Nanobody variants against a bacterial TPR_2 repeat protein

A leucine on a helix, with glutamates, a lysine and a glutamine close by, marks the site considered here. The target is a bacterial tetratricopeptide TPR_2 repeat protein, possibly a single domain of it. All structures are modelled, and every binding outcome is a prediction drawn from them, not a measurement.

Target sequence: MKGYRGVFSKMGENLLERYVEDLLKELQEKPNDVDLMMKLGVAYVRLKKIEEARNIYKKLKELDPHKAKELLDMIYEL

Starting nanobody: QLQLVESGGGLVQAGGSLRLSCTASGRSIYTGWFRQGPGKEREFVARILNVFGGTYYADSVKGRFTISRDNAKNTLYLQMNSLKSEDTAVYYCAASNSLKIAPPEVYDSWGKGTRVTVSS

Structure prediction before any mutation:
């Protein structure tokens, strides 16, 4: 059971990285989609990629300041 | 595979500047620059997230080089300032869909390179 939990955590991280790659592909076609940007920002926070999440915050702030504030709050909760 | 074509290389004196360009035939998530100096292995220089412009630089070039992108022209740039003789290399444009930054093996499209020579 101990080794299984370690493997599960690594598998969960790999799936989240694949999710991020898929979101980025969608954003190439819809570069101003606020909902996709928010999903991407949240995924970056979960991956502990804080600089990437802050970059999304900066772009999101220009389009939807309310969602940008939500993302910024999530960055600080870590 | 994308076709990537670099340009802008040449001879420049130390302390000078050059701007490299790379035109791509298609889309990717990331584009970046690598370089290979005489007798050395190919090394990471910089990359950019194409859709949002988030950048990452090798420590050896931070503050001197700036990567940027014109998405309408599908063109990647590298502005190289304060050039040193150590910057002499063939510079390669590369493209990837991977989140991993530095390993050259995650880059699946490569240009043929443009030579930069920095003289003292």
């Amino acid at each position: 059971m101990k080794g299984y939990r370690g493997v599960f955590s690594k598998m969960g991280e790999n799936l989240l990285e694949r999710y991020v790659e898929d979101l980025l592909k969608e954003l190439q076609e819809k570069p101003n989609d606020v909902d996709l940007m928010m999903k991407l920002g949240v995924a970056y926070v979960r991956l502990k990629k804080i600089e990437e999440a802050r970059n999304i915050y900066k772009k999101l702030k220009e389009l939807d300041p309310h969602k940008a504030k939500e993302l910024l709050d999530m960055i600080y909760e870590l | 595979q994308l076709q990537l074509v670099e340009s802008g290389g040449g001879l420049v004196q130390a302390g000078g500047s050059l701007r490299l360009s790379c035109t791509a035939s298609g889309r990717s998530i990331y584009t970046g620059w690598f370089r290979q100096g005489p007798g050395k292995e190919r090394e990471f220089v910089a990359r950019i997230l194409n859709v949002f412009g988030g950048t990452y630089y090798a420590d050896s070039v931070k503050g001197r080089f700036t990567i940027s992108r014109d998405n309408a022209k599908n063109t990647l740039y590298l502005q190289m300032n304060s050039l040193k003789s150590e910057d002499t290399a063939v510079y390669y444009c590369a493209a990837s869909n991977s989140l991993k930054i530095a390993p050259p093996e995650v880059y699946d499209s490569w240009g043929k390179g443009t030579r930069v020579t920095v003289s003292s």

Numbering runs sequentially along each chain and follows no antibody scheme. Each mutant makes one replacement in the template, the best nanobody so far. The first template is the starting design, which cannot be placed reliably on the target.

Mutant 1. S98→F replaces a CDR3 serine whose contacts are unknown. In our computational screen, it is predicted to weaken binding, and the template stays. The mutant has no reliable placement either, so contacts cannot explain the loss.

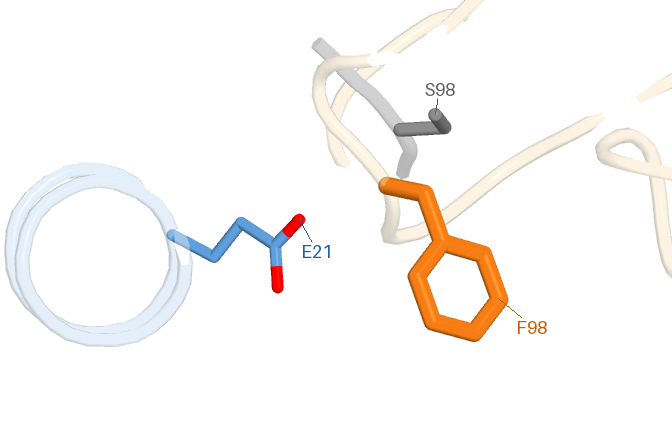
S98→F with target E21, showing the old side chain in gray, the new one in orange and the target in blue. In every panel, a dashed line is a polar contact in that particular model; the discussion ignores those that don't recur across predictions.

Mutant 2. S28→Q lengthens a polar CDR1 side chain, also without known contacts. With this replacement, the template is expected to be roughly matched as a binder. The binding mode remains uncertain, and serine is kept.

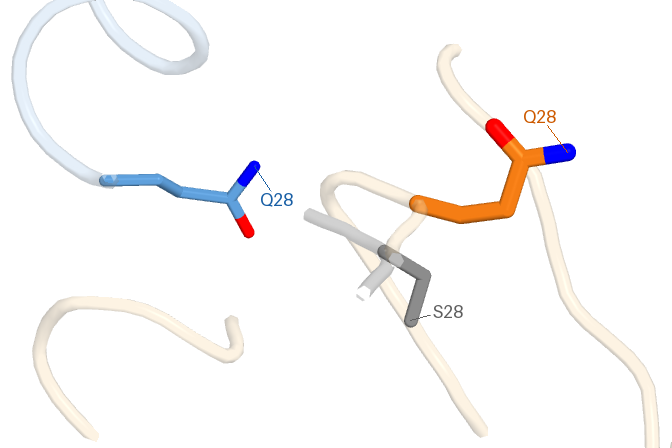
Binder S28→Q with target Q28.

Mutant 3. L49→D puts an acid in place of a CDR2 leucine with no assignable partners. This variant is predicted to bind far better and becomes the template. The nanobody now takes a defined position, although D49 only grazes target Y44. So faint a contact does not explain the gain; aspartate may instead favor a loop shape that fits the site.

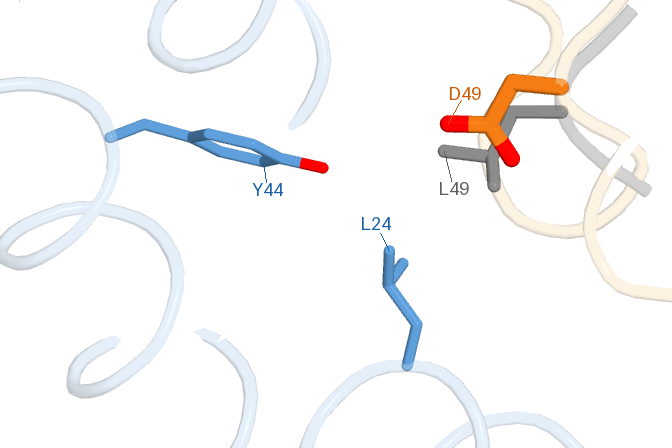
L49→D with target L24 and Y44.

Mutant 4. S98→K replaces the CDR3 serine, which now lightly brushes target E21. The sequence containing it is predicted to bind more tightly and is carried forward. K98 also makes only marginal contact with E21 in this model, so the likely benefit is attraction between opposite charges.

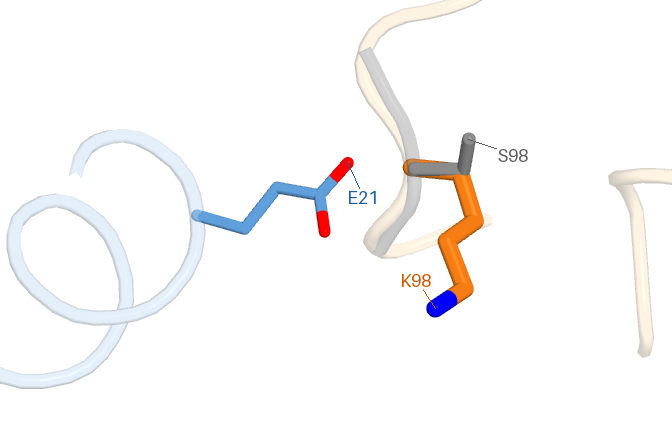
S98→K with target E21.

Mutant 5. F52→L shrinks a CDR2 side chain nestled among target L24, L27, M37, L40, I56 and K59. Modelling suggests essentially unchanged binding, and F52 stays. Leucine still reaches L24, I56 and K59, while binder R27 gains contact with target Q28. A smaller hydrophobic group apparently serves this largely nonpolar patch adequately.

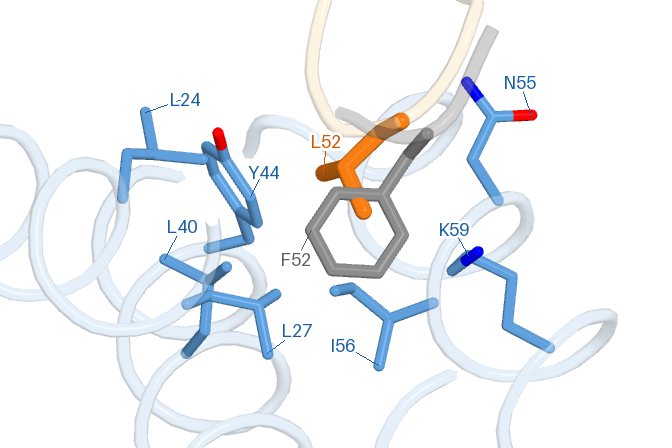
F52→L with target L24, L27, L40, Y44, N55, I56 and K59.

Mutant 6. I29→S removes a CDR1 isoleucine that rests against target L24 and K25. The computed outcome is stronger binding, and the mutant becomes the template. Binder S29 and N97 now hydrogen-bond to target Q28, replacing bonds made by binder R27 and the S28 backbone, and R27 lies against Q28 instead. Binder Y30 gains contact with target L24 as V51 loses it. The small polar residue probably lets the loops settle better around Q28.

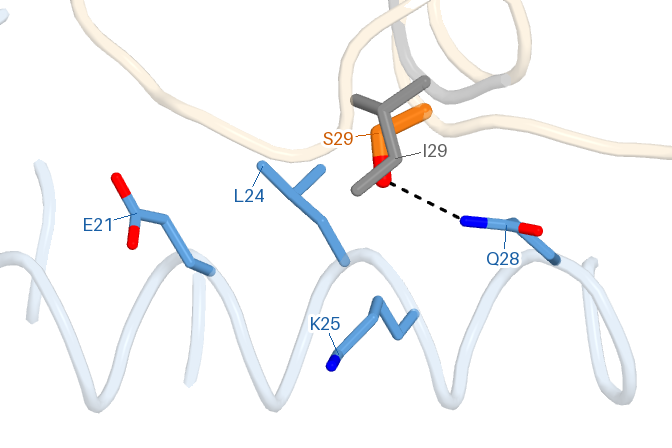
I29→S with target E21, L24, K25 and Q28.

Mutant 7. R27→Y replaces the CDR1 arginine that leans on target Q28 and forms a salt bridge with target E29. If it goes ahead, the template is expected to remain by far the better binder. The mutant loses its defined placement, plausibly because neutral tyrosine cannot supply the charge pair.

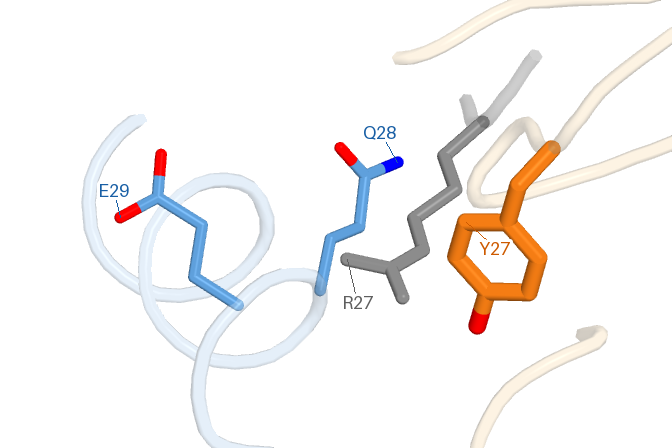
R27→Y with target Q28 and E29.

Mutant 8. Y30→F takes the hydroxyl off a CDR1 ring that sits against target L24. The variant is predicted to bind better and becomes the template. F30 touches the same leucine, so the contacts show no clear cause. A wholly nonpolar ring may simply be easier to bury there.

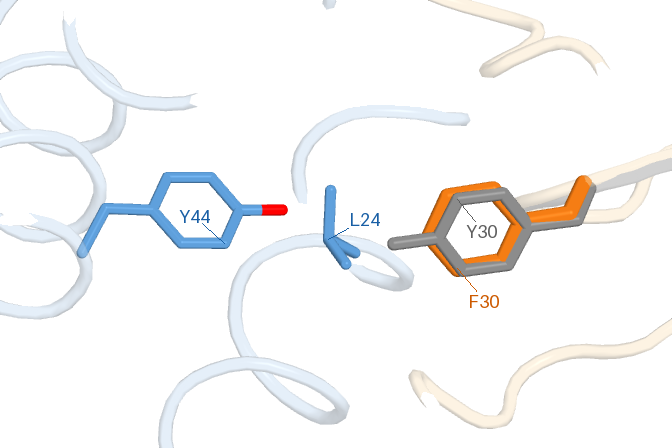
Y30→F with target L24 and Y44.

Mutant 9. N97→K replaces a CDR3 asparagine that lies along target K25 and hydrogen-bonds to target Q28. The resulting sequence is predicted to bind far more loosely, so N97 stays. No dependable complex emerges. Lysine is probably too long to preserve the bond, and repulsion from K25 may add to the cost.

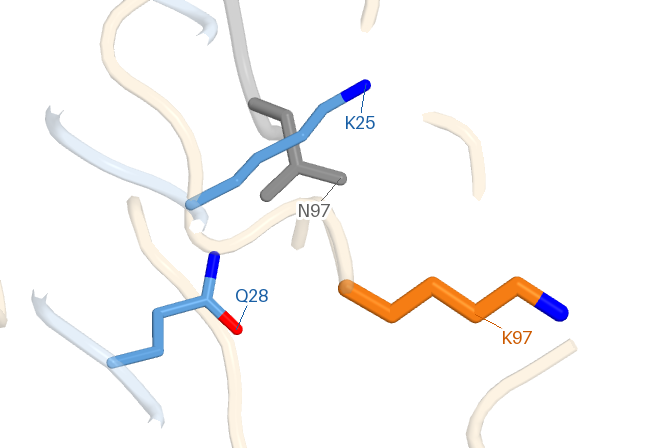
N97→K laid onto the template's pose, with target K25 and Q28.

Mutant 10. Y56→R changes a tyrosine at the edge of CDR2 that hydrogen-bonds to target E52. The prediction suggests about the same binding, and tyrosine is retained. R56 forms salt bridges with target E51 and E52. These may bring little net gain because charged groups must shed water to pair.

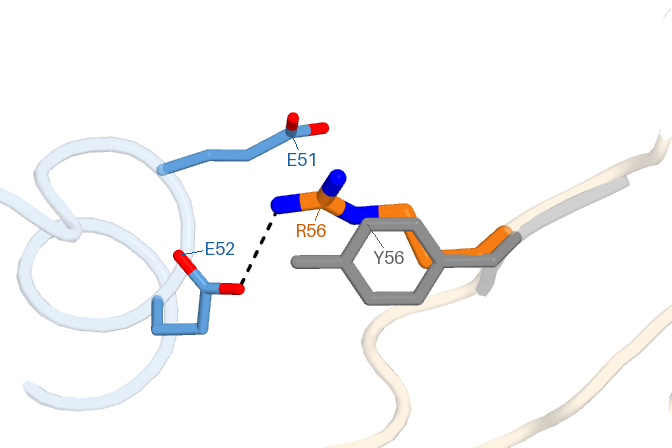
Y56→R with target E51 and E52.

Mutant 11. R27→Y is now made in the template carrying F30, where the arginine still contacts target Q28 and pairs with E29. In the screen, it is predicted to weaken binding greatly and is set aside. The nanobody again cannot be placed with confidence, which suggests that F30 does not make up for the missing salt bridge.

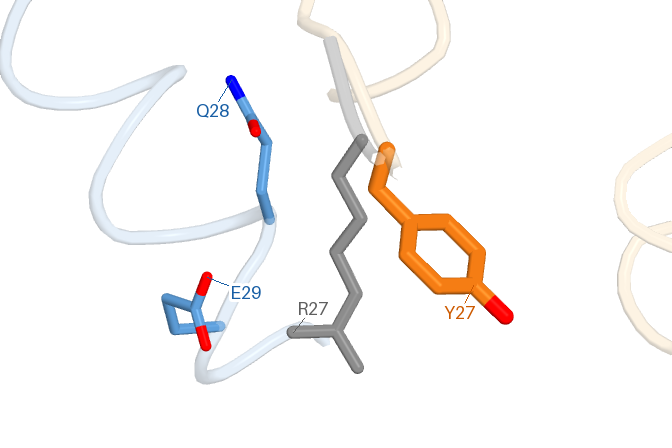
R27→Y laid onto the template's pose, with target Q28 and E29.

Mutant 12. N97→Y puts an aromatic ring where asparagine meets target K25 and Q28. Against this mutant, the template is expected to be much the better binder, and it stays. Y97 keeps the K25 contact but lacks the hydrogen bond to Q28. The backbone of binder S28 bonds to Q28 instead, apparently a poor substitute for the compact amide.

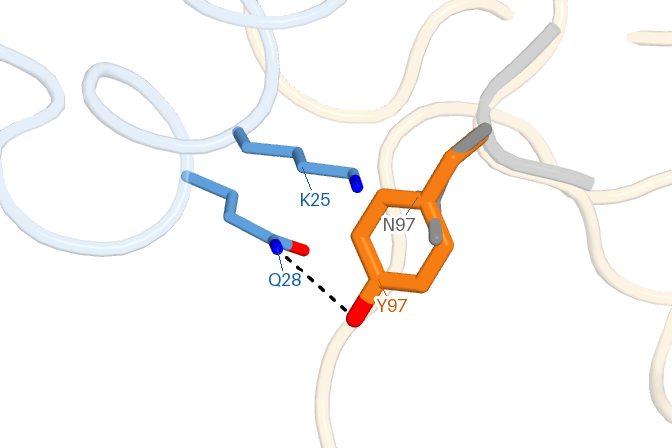
N97→Y with target K25 and Q28.

Mutant 13. R27→L exchanges the arginine at target Q28 and E29 for a shorter, nonpolar residue. The variant is modelled as binding far worse and is dropped. The nanobody shifts, and its L27 finds no lasting partner. Binder S29 and N97 lose their bonds to Q28, and K98 no longer lies against target E21. The arginine's salt bridge therefore seems to help align both CDR1 and CDR3.

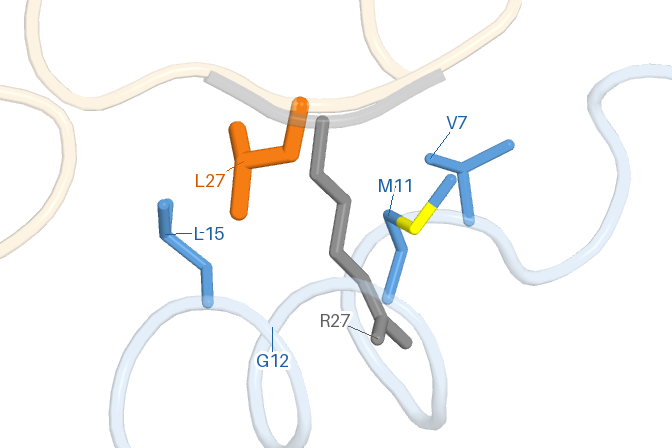
R27→L with the old binder laid onto the new pose, showing target V7, M11, G12 and L15.

Mutant 14. K98→Y replaces a lysine that, in the current template, rests on target E21 and forms a salt bridge with it. The sequence containing tyrosine is predicted to bind much more loosely and is not kept. Its position on the target is uncertain, probably because a bulky neutral ring cannot stand in for the charge.

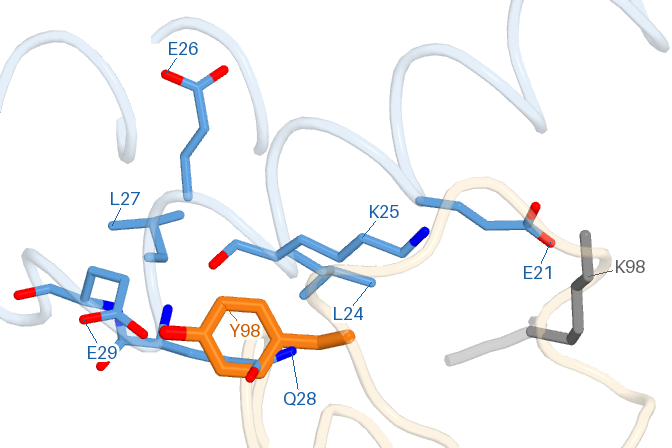
K98→Y laid onto the template's pose, with target E21 and L24 through E29.

Mutant 15. K98→N swaps the same partner of target E21 for a short amide. Modelling suggests poorer binding, so lysine stays. N98 only skims E21, much as serine does, and presumably lacks both the reach and the charge to engage it.

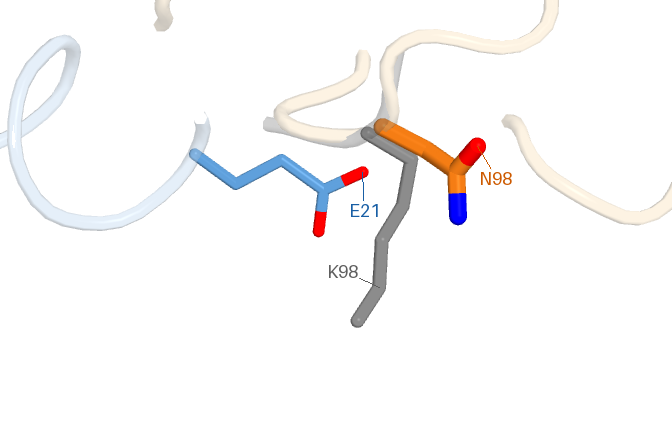
K98→N with target E21.

Mutant 16. K98→H places an imidazole ring where lysine pairs with target E21. Our computation predicts far weaker binding, leaving the template in place. H98 hardly reaches E21, and binder F52 loses contact with target L24. Histidine is mostly uncharged at neutral pH, and the phenylalanine and tyrosine results also suggest that rings fit this position poorly.

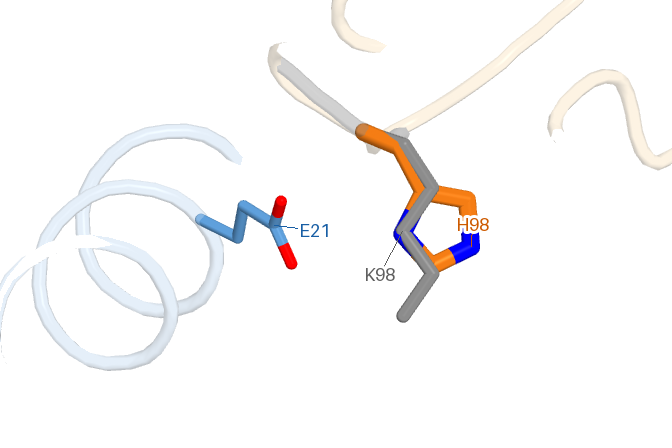
K98→H with target E21.

Mutant 17. F52→K introduces a charge where phenylalanine contacts target L24, L27, M37, L40, I56 and K59. With this replacement made, the template is expected to be the far better binder, and F52 is kept. The mutant has no settled binding mode. Since leucine is tolerated here, the likely problem is burying a charge among nonpolar side chains, close to target K59.

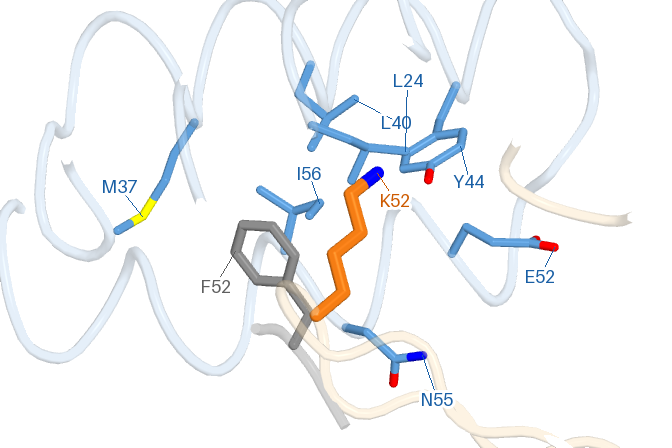
F52→K laid onto the template's pose, with target L24, M37, L40, Y44, E52, N55 and I56.

The best design of the series is mutant 8, which carries I29→S/Y30→F/L49→D/S98→K. It is predicted to bind far better than the start, and its interface is modelled with confidence.

Final nanobody: QLQLVESGGGLVQAGGSLRLSCTASGRSSFTGWFRQGPGKEREFVARIDNVFGGTYYADSVKGRFTISRDNAKNTLYLQMNSLKSEDTAVYYCAASNKLKIAPPEVYDSWGKGTRVTVSS

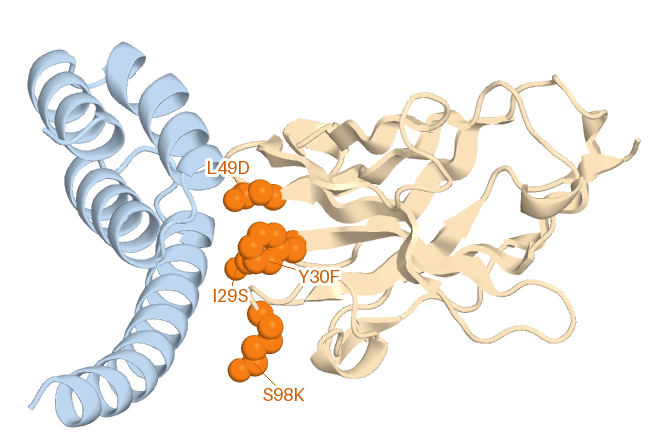
The whole final complex, with the target pale blue, the binder pale orange and side chains that differ from the start as orange spheres.

Against this target, the predictions favor a hydrophobic center with well-matched polar partners around it. Binder position 52 needs a nonpolar side chain, phenylalanine or leucine, for the patch around target L24 and I56. Phenylalanine is preferred to tyrosine at position 30, which also covers L24. Aspartate is strongly preferred to leucine at 49, though its effect appears indirect.

Along the target helix, the models favor binder R27 opposite E29, K98 opposite E21, and the compact S29 and N97 hydrogen-bonding to Q28. Position 56 accepts tyrosine or arginine opposite target E52. Two untested binder residues complete the interface: V51 against target P31, and L99 against target E17, V20 and E21, with a backbone hydrogen bond to E21. The predictions argue against removing the positive charge at 27 or 98, placing a ring at 98, enlarging the side chain at 97, or putting lysine in the hydrophobic patch at 52.